Sixteen questions would hint... Mutating a nanobody against a HEPN domain protein

The target is a HEPN domain protein from Methanobrevibacter, or possibly one domain of it: MGFDWNKFYDVGIFLLDYSDKEEYQRSGIGRLYYACFGESRLYYEKAFLSVLPSKDSHSILIATLENSIYEEEQELGEYLHKLRNSRNRADYGVKLKRYDVNNSRNNAKLILKLLDEFYRNPVRPI

The starting nanobody is: EVQLVESGGGLVQAGGSLRLSCAASGSIAGAYSLGWYRQAPGKQRVVVASIRIGDITEYSNSVKGRFTISRDNAKNTVYLQMNSLKPEDTAVYYCWLIDWRGRKYWGQGTQVTVSS

Predicted complex (target, then binder):
């Protein structure tokens, strides 16, 4: 059992709630994304019986989920893609928009909820 | 950059067969996944078949047992053999490729029309 990526979710929420200053908001979005990416990667490696490469793993994970035969995995991929876009704007954008913060909270929560549901009720046949 | 060109579509009677081809301008051997989706007018796209890493094939329930996806790496071509076609299979069919960097590519599509 490696690092619990859900701990990054807690850190992300803490940063977003601690201050409205952009450095906290941008950092919080970053932690939310890496929490969701880490948990989604663990799901992928178990469900697809495949290991992501160290390079381009974010793009490969998202693209593969978005083009899954299973609609539930497509939904996961779509939300992870949206959250990655918000993280990219938080990391590199000149200005952080309010919808990036709100969408990041909502999308991270939905991603982790979907993953919890997948573990309780597997999407793929065993 | 990879270009994909679909062909083999057309008009066919219900119960008939078609073989779709997807010619890639570059190597498909290193692709993370390949596949076909379809889109009927006014509907959202539906993934119908895929080949993912490890040569694992997957099919939607609506086409399982009737459609077969395959590839020929030497020809850089992906195929979709469609048997026992139904009017519900009428759509534009697109092939897609996810390359070794996770980039997505798709073609312009080929129309399949199944008459009753």
């Amino acid at each position: 059992m490696g690092f619990d990526w859900n701990k990054f979710y807690d850190v992300g929420i803490f940063l977003l709630d601690y201050s409205d200053k952009e450095e906290y908001q941008r950092s919080g979005i970053g932690r939310l994304y890496y929490a969701c990416f880490g948990e989604s990667r663990l799901y992928y490696e178990k469900a697809f019986l495949s290991v992501l490469p160290s390079k381009d793993s974010h793009s490969i994970l998202i693209a593969t989920l978005e083009n899954s035969i299973y609609e539930e995995e497509q939904e996961l991929g779509e939300y992870l893609h949206k959250l990655r876009n918000s993280r990219n704007r938080a990391d590199y954008g000149v200005k952080l928009k309010r919808y990036d913060v709100n969408n990041s909270r909502n999308n991270a929560k939905l991603i982790l909820k979907l993953l919890d549901e997948f573990y309780r009720n597997p999407v793929r046949p065993i | 950059e990879v270009q994909l060109v679909e062909s083999g579509g057309g008009l066919v009677q219900a119960g008939g067969s078609l073989r779709l081809s997807c010619a890639a301008s570059g190597s498909i051997a290193g692709a993370y996944s390949l596949g076909w989706y379809r889109q009927a007018p006014g509907k959202q796209r539906v993934v119908v078949a895929s080949i993912r890493i490890g040569d694992i094939t997957e099919y939607s329930n609506s086409v399982k047992g009737r459609f077969t996806i395959s590839r020929d790496n030497a020809k850089n071509t992906v195929y979709l053999q469609m048997n026992s076609l139904k009017p519900e299979d009428t759509a534009v069919y697109y092939c897609w490729l996810i390359d070794w960097r996770g980039r997505k590519y798709w073609g312009q599509g080929t129309q399949v029309t199944v008459s009753s």

The site on the target combines helical residues, including Y44, F48, I60, A63, E66 and N67, with loop residues such as P53, D56, I69 and R124. Numbering runs sequentially along each chain, with no antibody scheme, and every mutation is in the nanobody. All structures and outcomes here are computed, with nothing measured in a lab.

Problem. A29 and G30 in CDR1 make no steady contact with the target. In what direction, if any, would A29S+G30S move predicted binding?

Solution. Upward, and this variant becomes the parent. Neither serine makes a steady contact, so the interface does not explain the gain. An effect on loop shape is possible, but the two mutations cannot be judged separately.

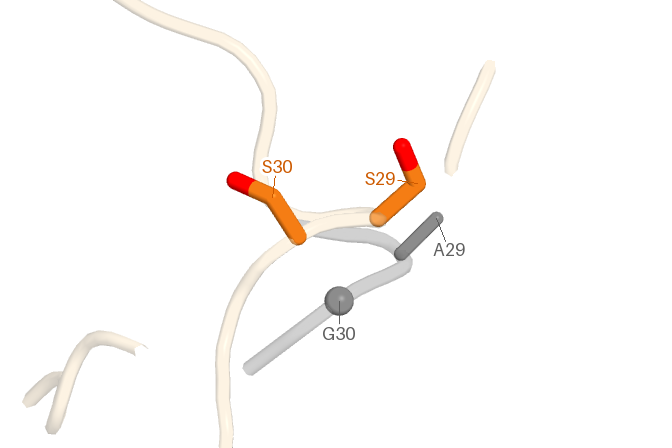
A29S+G30S, with no target residue near enough to draw; close-ups show old side chains in gray, new ones in orange and target residues in blue. Here and below, any dashes link polar atoms that lie close in one sampled model; some don't hold up in repeat predictions, and the text doesn't count them.

Problem. Y59 in CDR2 grazes target I69, and G102 in CDR3 lies lightly against target S59, I60 and A63. Is Y59L+G102P predicted to bind more strongly?

Solution. No, it appears to bind far more weakly, and the parent stays. The model cannot place the variant with confidence. Proline may restrict a backbone that needs glycine's freedom, though Y59L could also contribute.

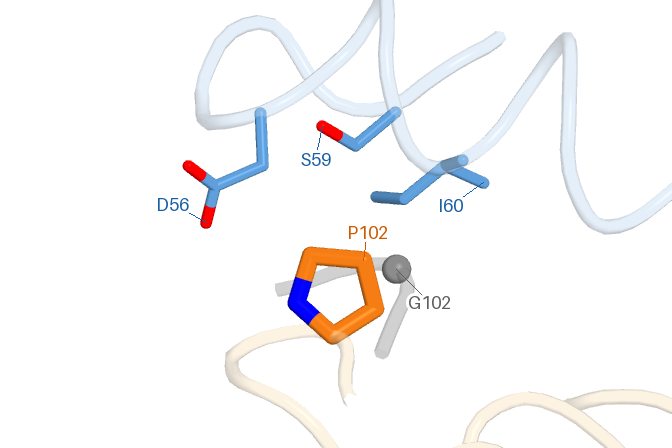
G102P with target D56, S59 and I60.

Problem. D99 in CDR3 just brushes target I60. Would swapping the parent for D99L improve predicted binding?

Solution. No, it is a large setback. L99 finds no steady contact. Nanobody R101 gains a backbone hydrogen bond to target D56, while nanobody Y32 loses its hydrogen bond to target Y44. These shifts elsewhere suggest that the aspartate helps arrange the loops.

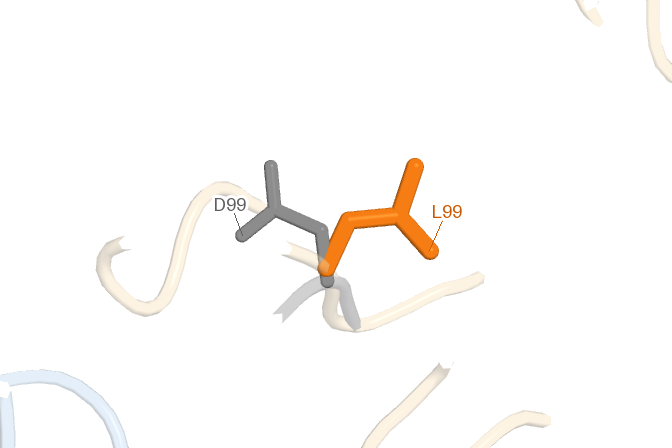
D99L, with no target residue close enough to draw.

Problem. W96 in CDR3 rests against target N67. Does W96D leave predicted binding unchanged?

Solution. No, it drops sharply, and no reliable pose emerges. A small, charged aspartate probably cannot replace the broad ring surface that tryptophan offers N67.

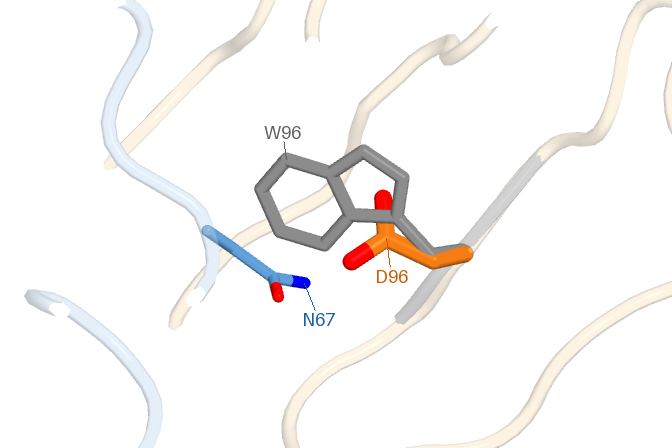
W96D beside target N67, with the variant laid onto the parent's pose.

Problem. G102 sits close to target S59, I60 and A63. With G102S alone, is modelled binding tightened or loosened?

Solution. Greatly loosened, by the look of it, with no dependable placement on the target. Even a small side chain may crowd the helix or disfavor a backbone turn open to glycine. Either would fit the earlier proline variant too.

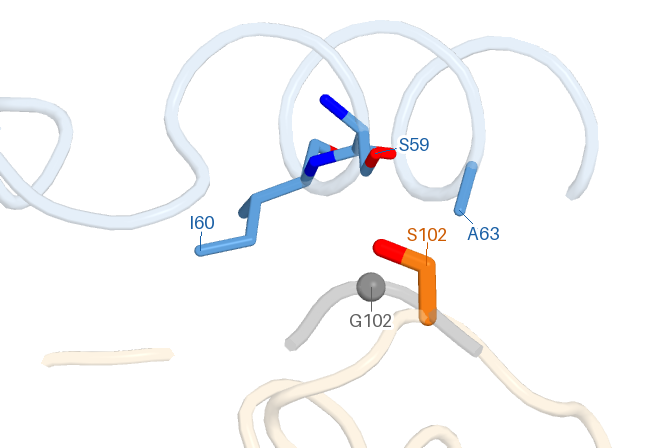
G102S with target S59, I60 and A63.

Problem. I98 in CDR3 presses against target A63 and N67. Which way, if any, would I98E move predicted binding?

Solution. Steeply downward, and the pose becomes uncertain. Isoleucine suits the methyl group of A63, whereas glutamate would probably bury a charge there without a partner.

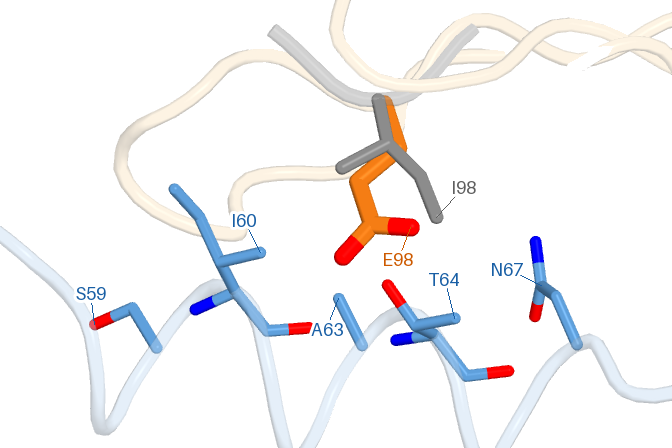
I98E, laid onto the parent's pose, with target S59, I60, A63, T64 and N67.

Problem. In the parent, Y32 of CDR1 hydrogen-bonds to target Y44 and lies against target P53 and I60, while Y59 grazes target I69. Is Y32L+Y59I predicted to bind more strongly?

Solution. No, it appears much weaker, and the model settles on no trustworthy arrangement. Leucine lacks both the ring and the hydroxyl of Y32, a plausible cause that cannot be separated from Y59I.

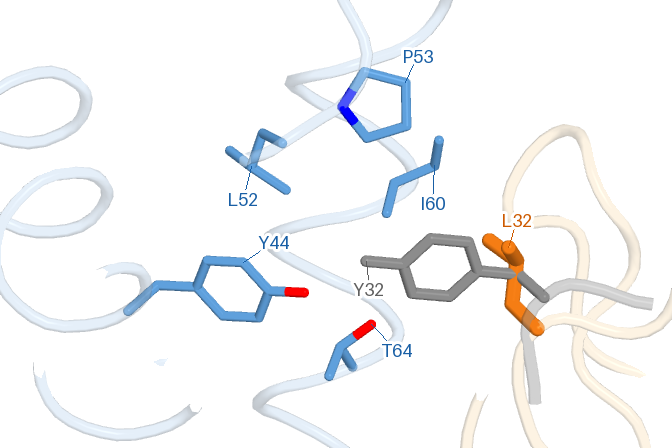
Y32L with target Y44, L52, P53, I60 and T64.

Problem. I53 in CDR2 has no lasting contact with the target. Would replacing the parent with I53G improve predicted binding?

Solution. Yes, it is an improvement, and I53G is carried forward. G53 makes no steady contact either, so contacts leave the gain unexplained. Perhaps glycine lets the loop settle more comfortably around neighboring nanobody R52.

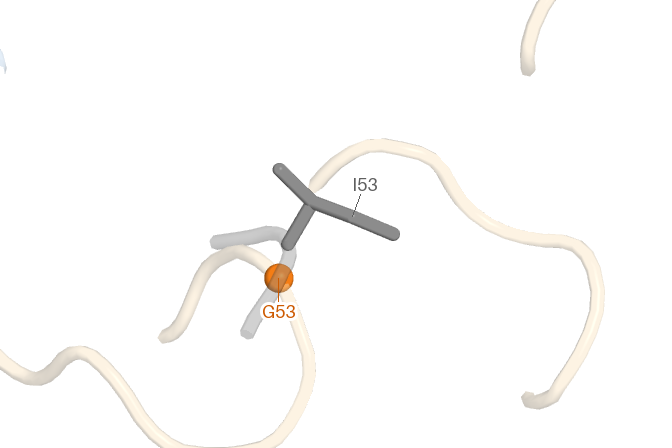
I53G, with no target residue within drawing range.

Problem. W96 still leans on target N67. Does W96T leave predicted binding unchanged?

Solution. No, it falls a long way, again without a credible pose. Threonine is neutral, so charge alone is unlikely to explain the earlier aspartate result. Both variants give up the large aromatic surface.

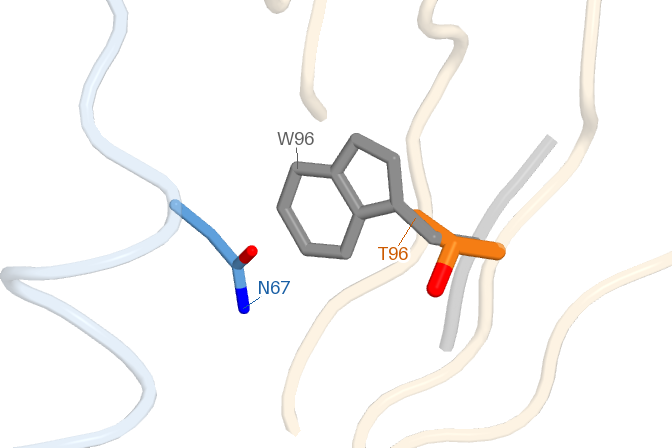
W96T beside target N67.

Problem. D99 has only its glancing contact with target I60. With D99E, is modelled binding tightened or loosened?

Solution. Loosened considerably, it seems. E99 still brushes I60, but nanobody E58 loses its packing with target I69, and nanobody W100 with target P53. The charge is preserved, so taken with D99L this suggests that aspartate's short reach matters to the loop's shape.

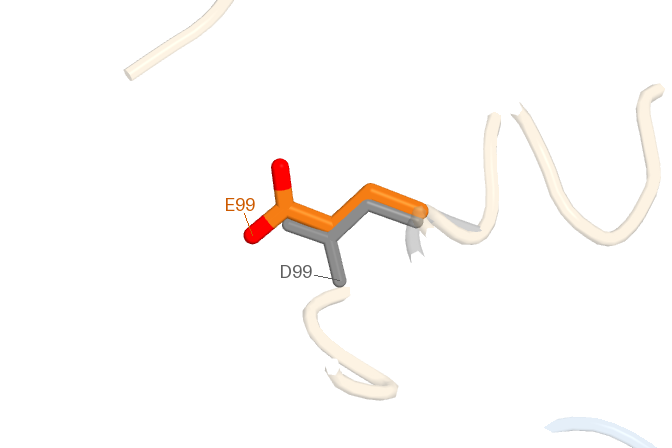
D99E, with no target residue near enough to show.

Problem. R52 in CDR2 lies against target F48 and hydrogen-bonds to its backbone and to target S50. R101 in CDR3 packs against target D56 and forms a salt bridge with it. In what direction, if any, would R52K+R101T move predicted binding?

Solution. Far downward. K52 keeps only the bond to S50, while T101 merely skims target D56, S59 and I60, with no salt bridge. Nanobody E58 also loses its packing with target I69. Either lost arginine could be responsible.

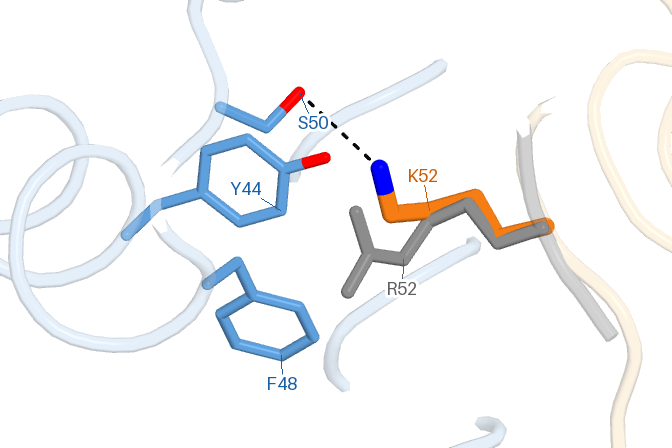
R52K from the double mutant, with target Y44, F48 and S50.

Problem. R52 reaches target F48 and S50. Is R52K on its own predicted to bind more strongly?

Solution. No, it appears to bind more weakly. Lysine retains the S50 bond but loses its hold on F48, which probably depends on arginine's flat guanidinium group and its several hydrogen bond donors. The drop is smaller than in the previous round, implying that R101T added harm there.

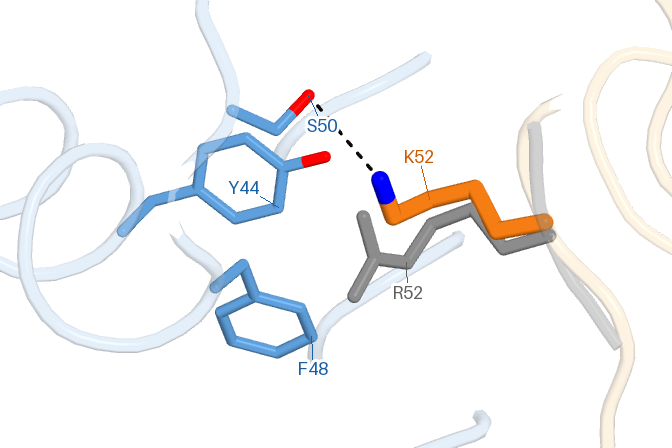
R52K alone, with target Y44, F48 and S50.

Problem. E58 in CDR2 rests on target I69 and forms a salt bridge with target R124, while W96 meets target N67. Would trading the parent for E58R+W96R improve predicted binding?

Solution. No, it is a major setback, with no convincing pose. R58 would face a like charge at R124, and the tryptophan ring is gone once more. Since other W96 mutations are so costly alone, the share due to E58R is unknown.

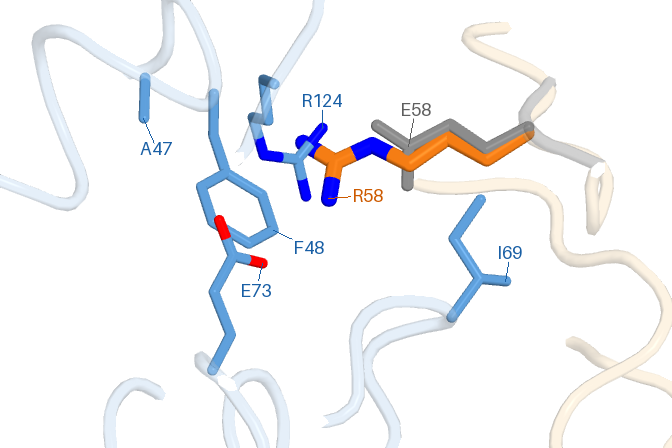
E58R, laid onto the parent's pose, with target A47, F48, I69, E73 and R124.

Problem. W100 in CDR3 sits against target P53. Does W100L leave predicted binding unchanged?

Solution. No, it goes up, and this variant becomes the parent. L100 gives up the P53 packing and only lightly touches target K55, D56 and I60. Those contacts hardly explain a gain, though a smaller side chain may let CDR3 seat more easily.

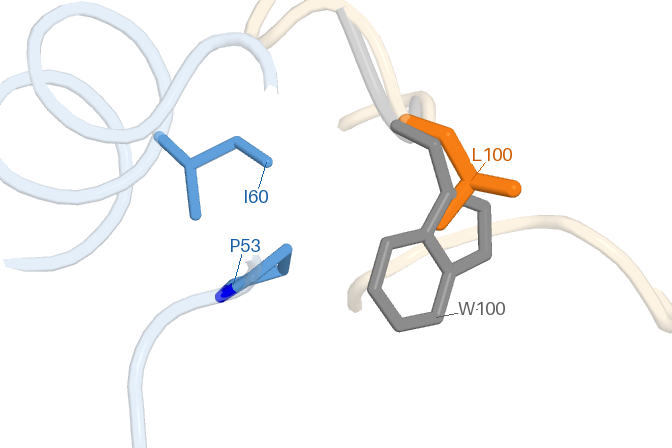
W100L with target P53 and I60.

Problem. Y32 still engages target Y44, P53 and I60, and G102 skirts target S59, I60 and A63. With Y32F+G102L, is modelled binding tightened or loosened?

Solution. Severely loosened, by the look of it, and the placement is unreliable. Phenylalanine cannot make the hydrogen bond to Y44, but losing G102 could be enough by itself, as G102S suggests.

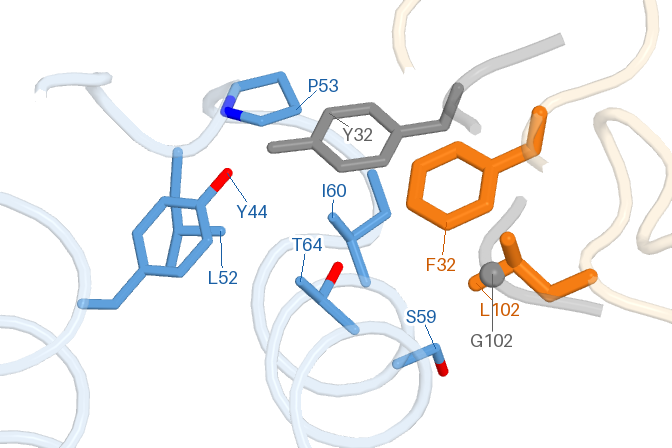
Y32F+G102L with target Y44, L52, P53, S59, I60 and T64.

Problem. D99 brushes target I60, and R101 holds target D56 through packing and a salt bridge. Which way, if any, would D99E+R101N move predicted binding?

Solution. Downward, so the parent stays. E99 keeps the faint I60 contact, while N101 only grazes target D56, S59 and I60. The missing salt bridge probably contributes. The loss is milder than for D99E alone, but the parent has changed since then, so R101N cannot be credited with softening it.

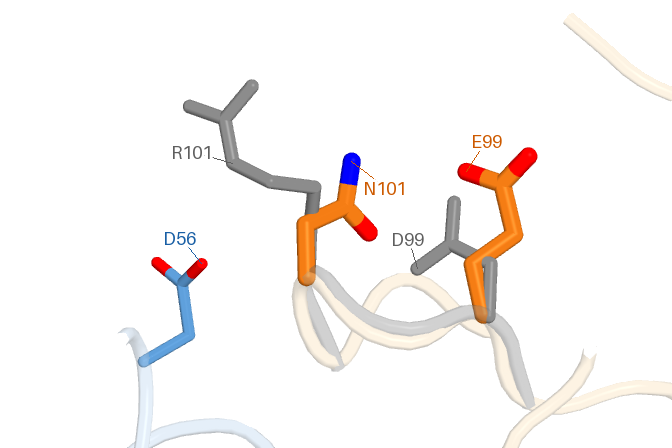
D99E+R101N beside target D56.

The best design overall carries A29S+G30S+I53G+W100L. It has a confidently modelled interface and is predicted to bind far better than the start: EVQLVESGGGLVQAGGSLRLSCAASGSISSAYSLGWYRQAPGKQRVVVASIRGGDITEYSNSVKGRFTISRDNAKNTVYLQMNSLKPEDTAVYYCWLIDLRGRKYWGQGTQVTVSS

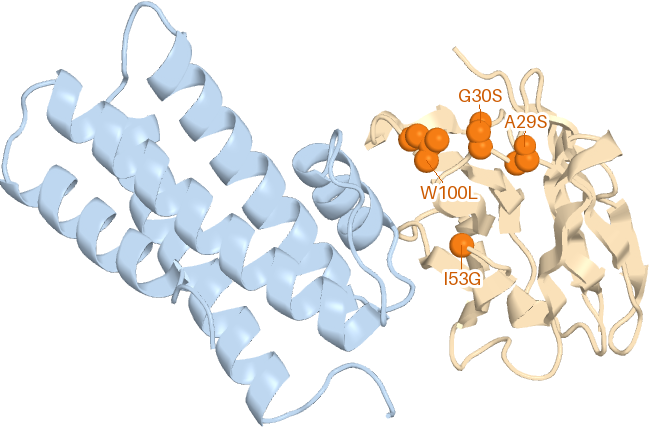
The final complex, with the target in pale blue, the nanobody in pale orange and side chains that differ from the start as orange spheres.

What does this target want? The predictions favor a large aromatic at nanobody position 96 against target N67, a hydrophobic side chain at 98 against target A63, and glycine at 102 beside the helix. They favor arginine at 52 for target F48, and aspartate at 99, apparently for loop shape.

The favored model also has nanobody Y32 bonding to target Y44 while covering target P53 and I60, and framework V47 against target N67, S68 and I69. Salt bridges join nanobody E58, R101 and K104 to target R124, D56 and E66, respectively. None of these nanobody residues is mutated alone, so their individual importance is less certain.

The predictions argue against shrinking W96, charging position 98, adding a side chain at 102, or assuming that D99E and R52K are harmless because they conserve charge. The modelled gains come from positions with little or no direct contact afterward: serines at 29 and 30 together, glycine at 53 and leucine at 100.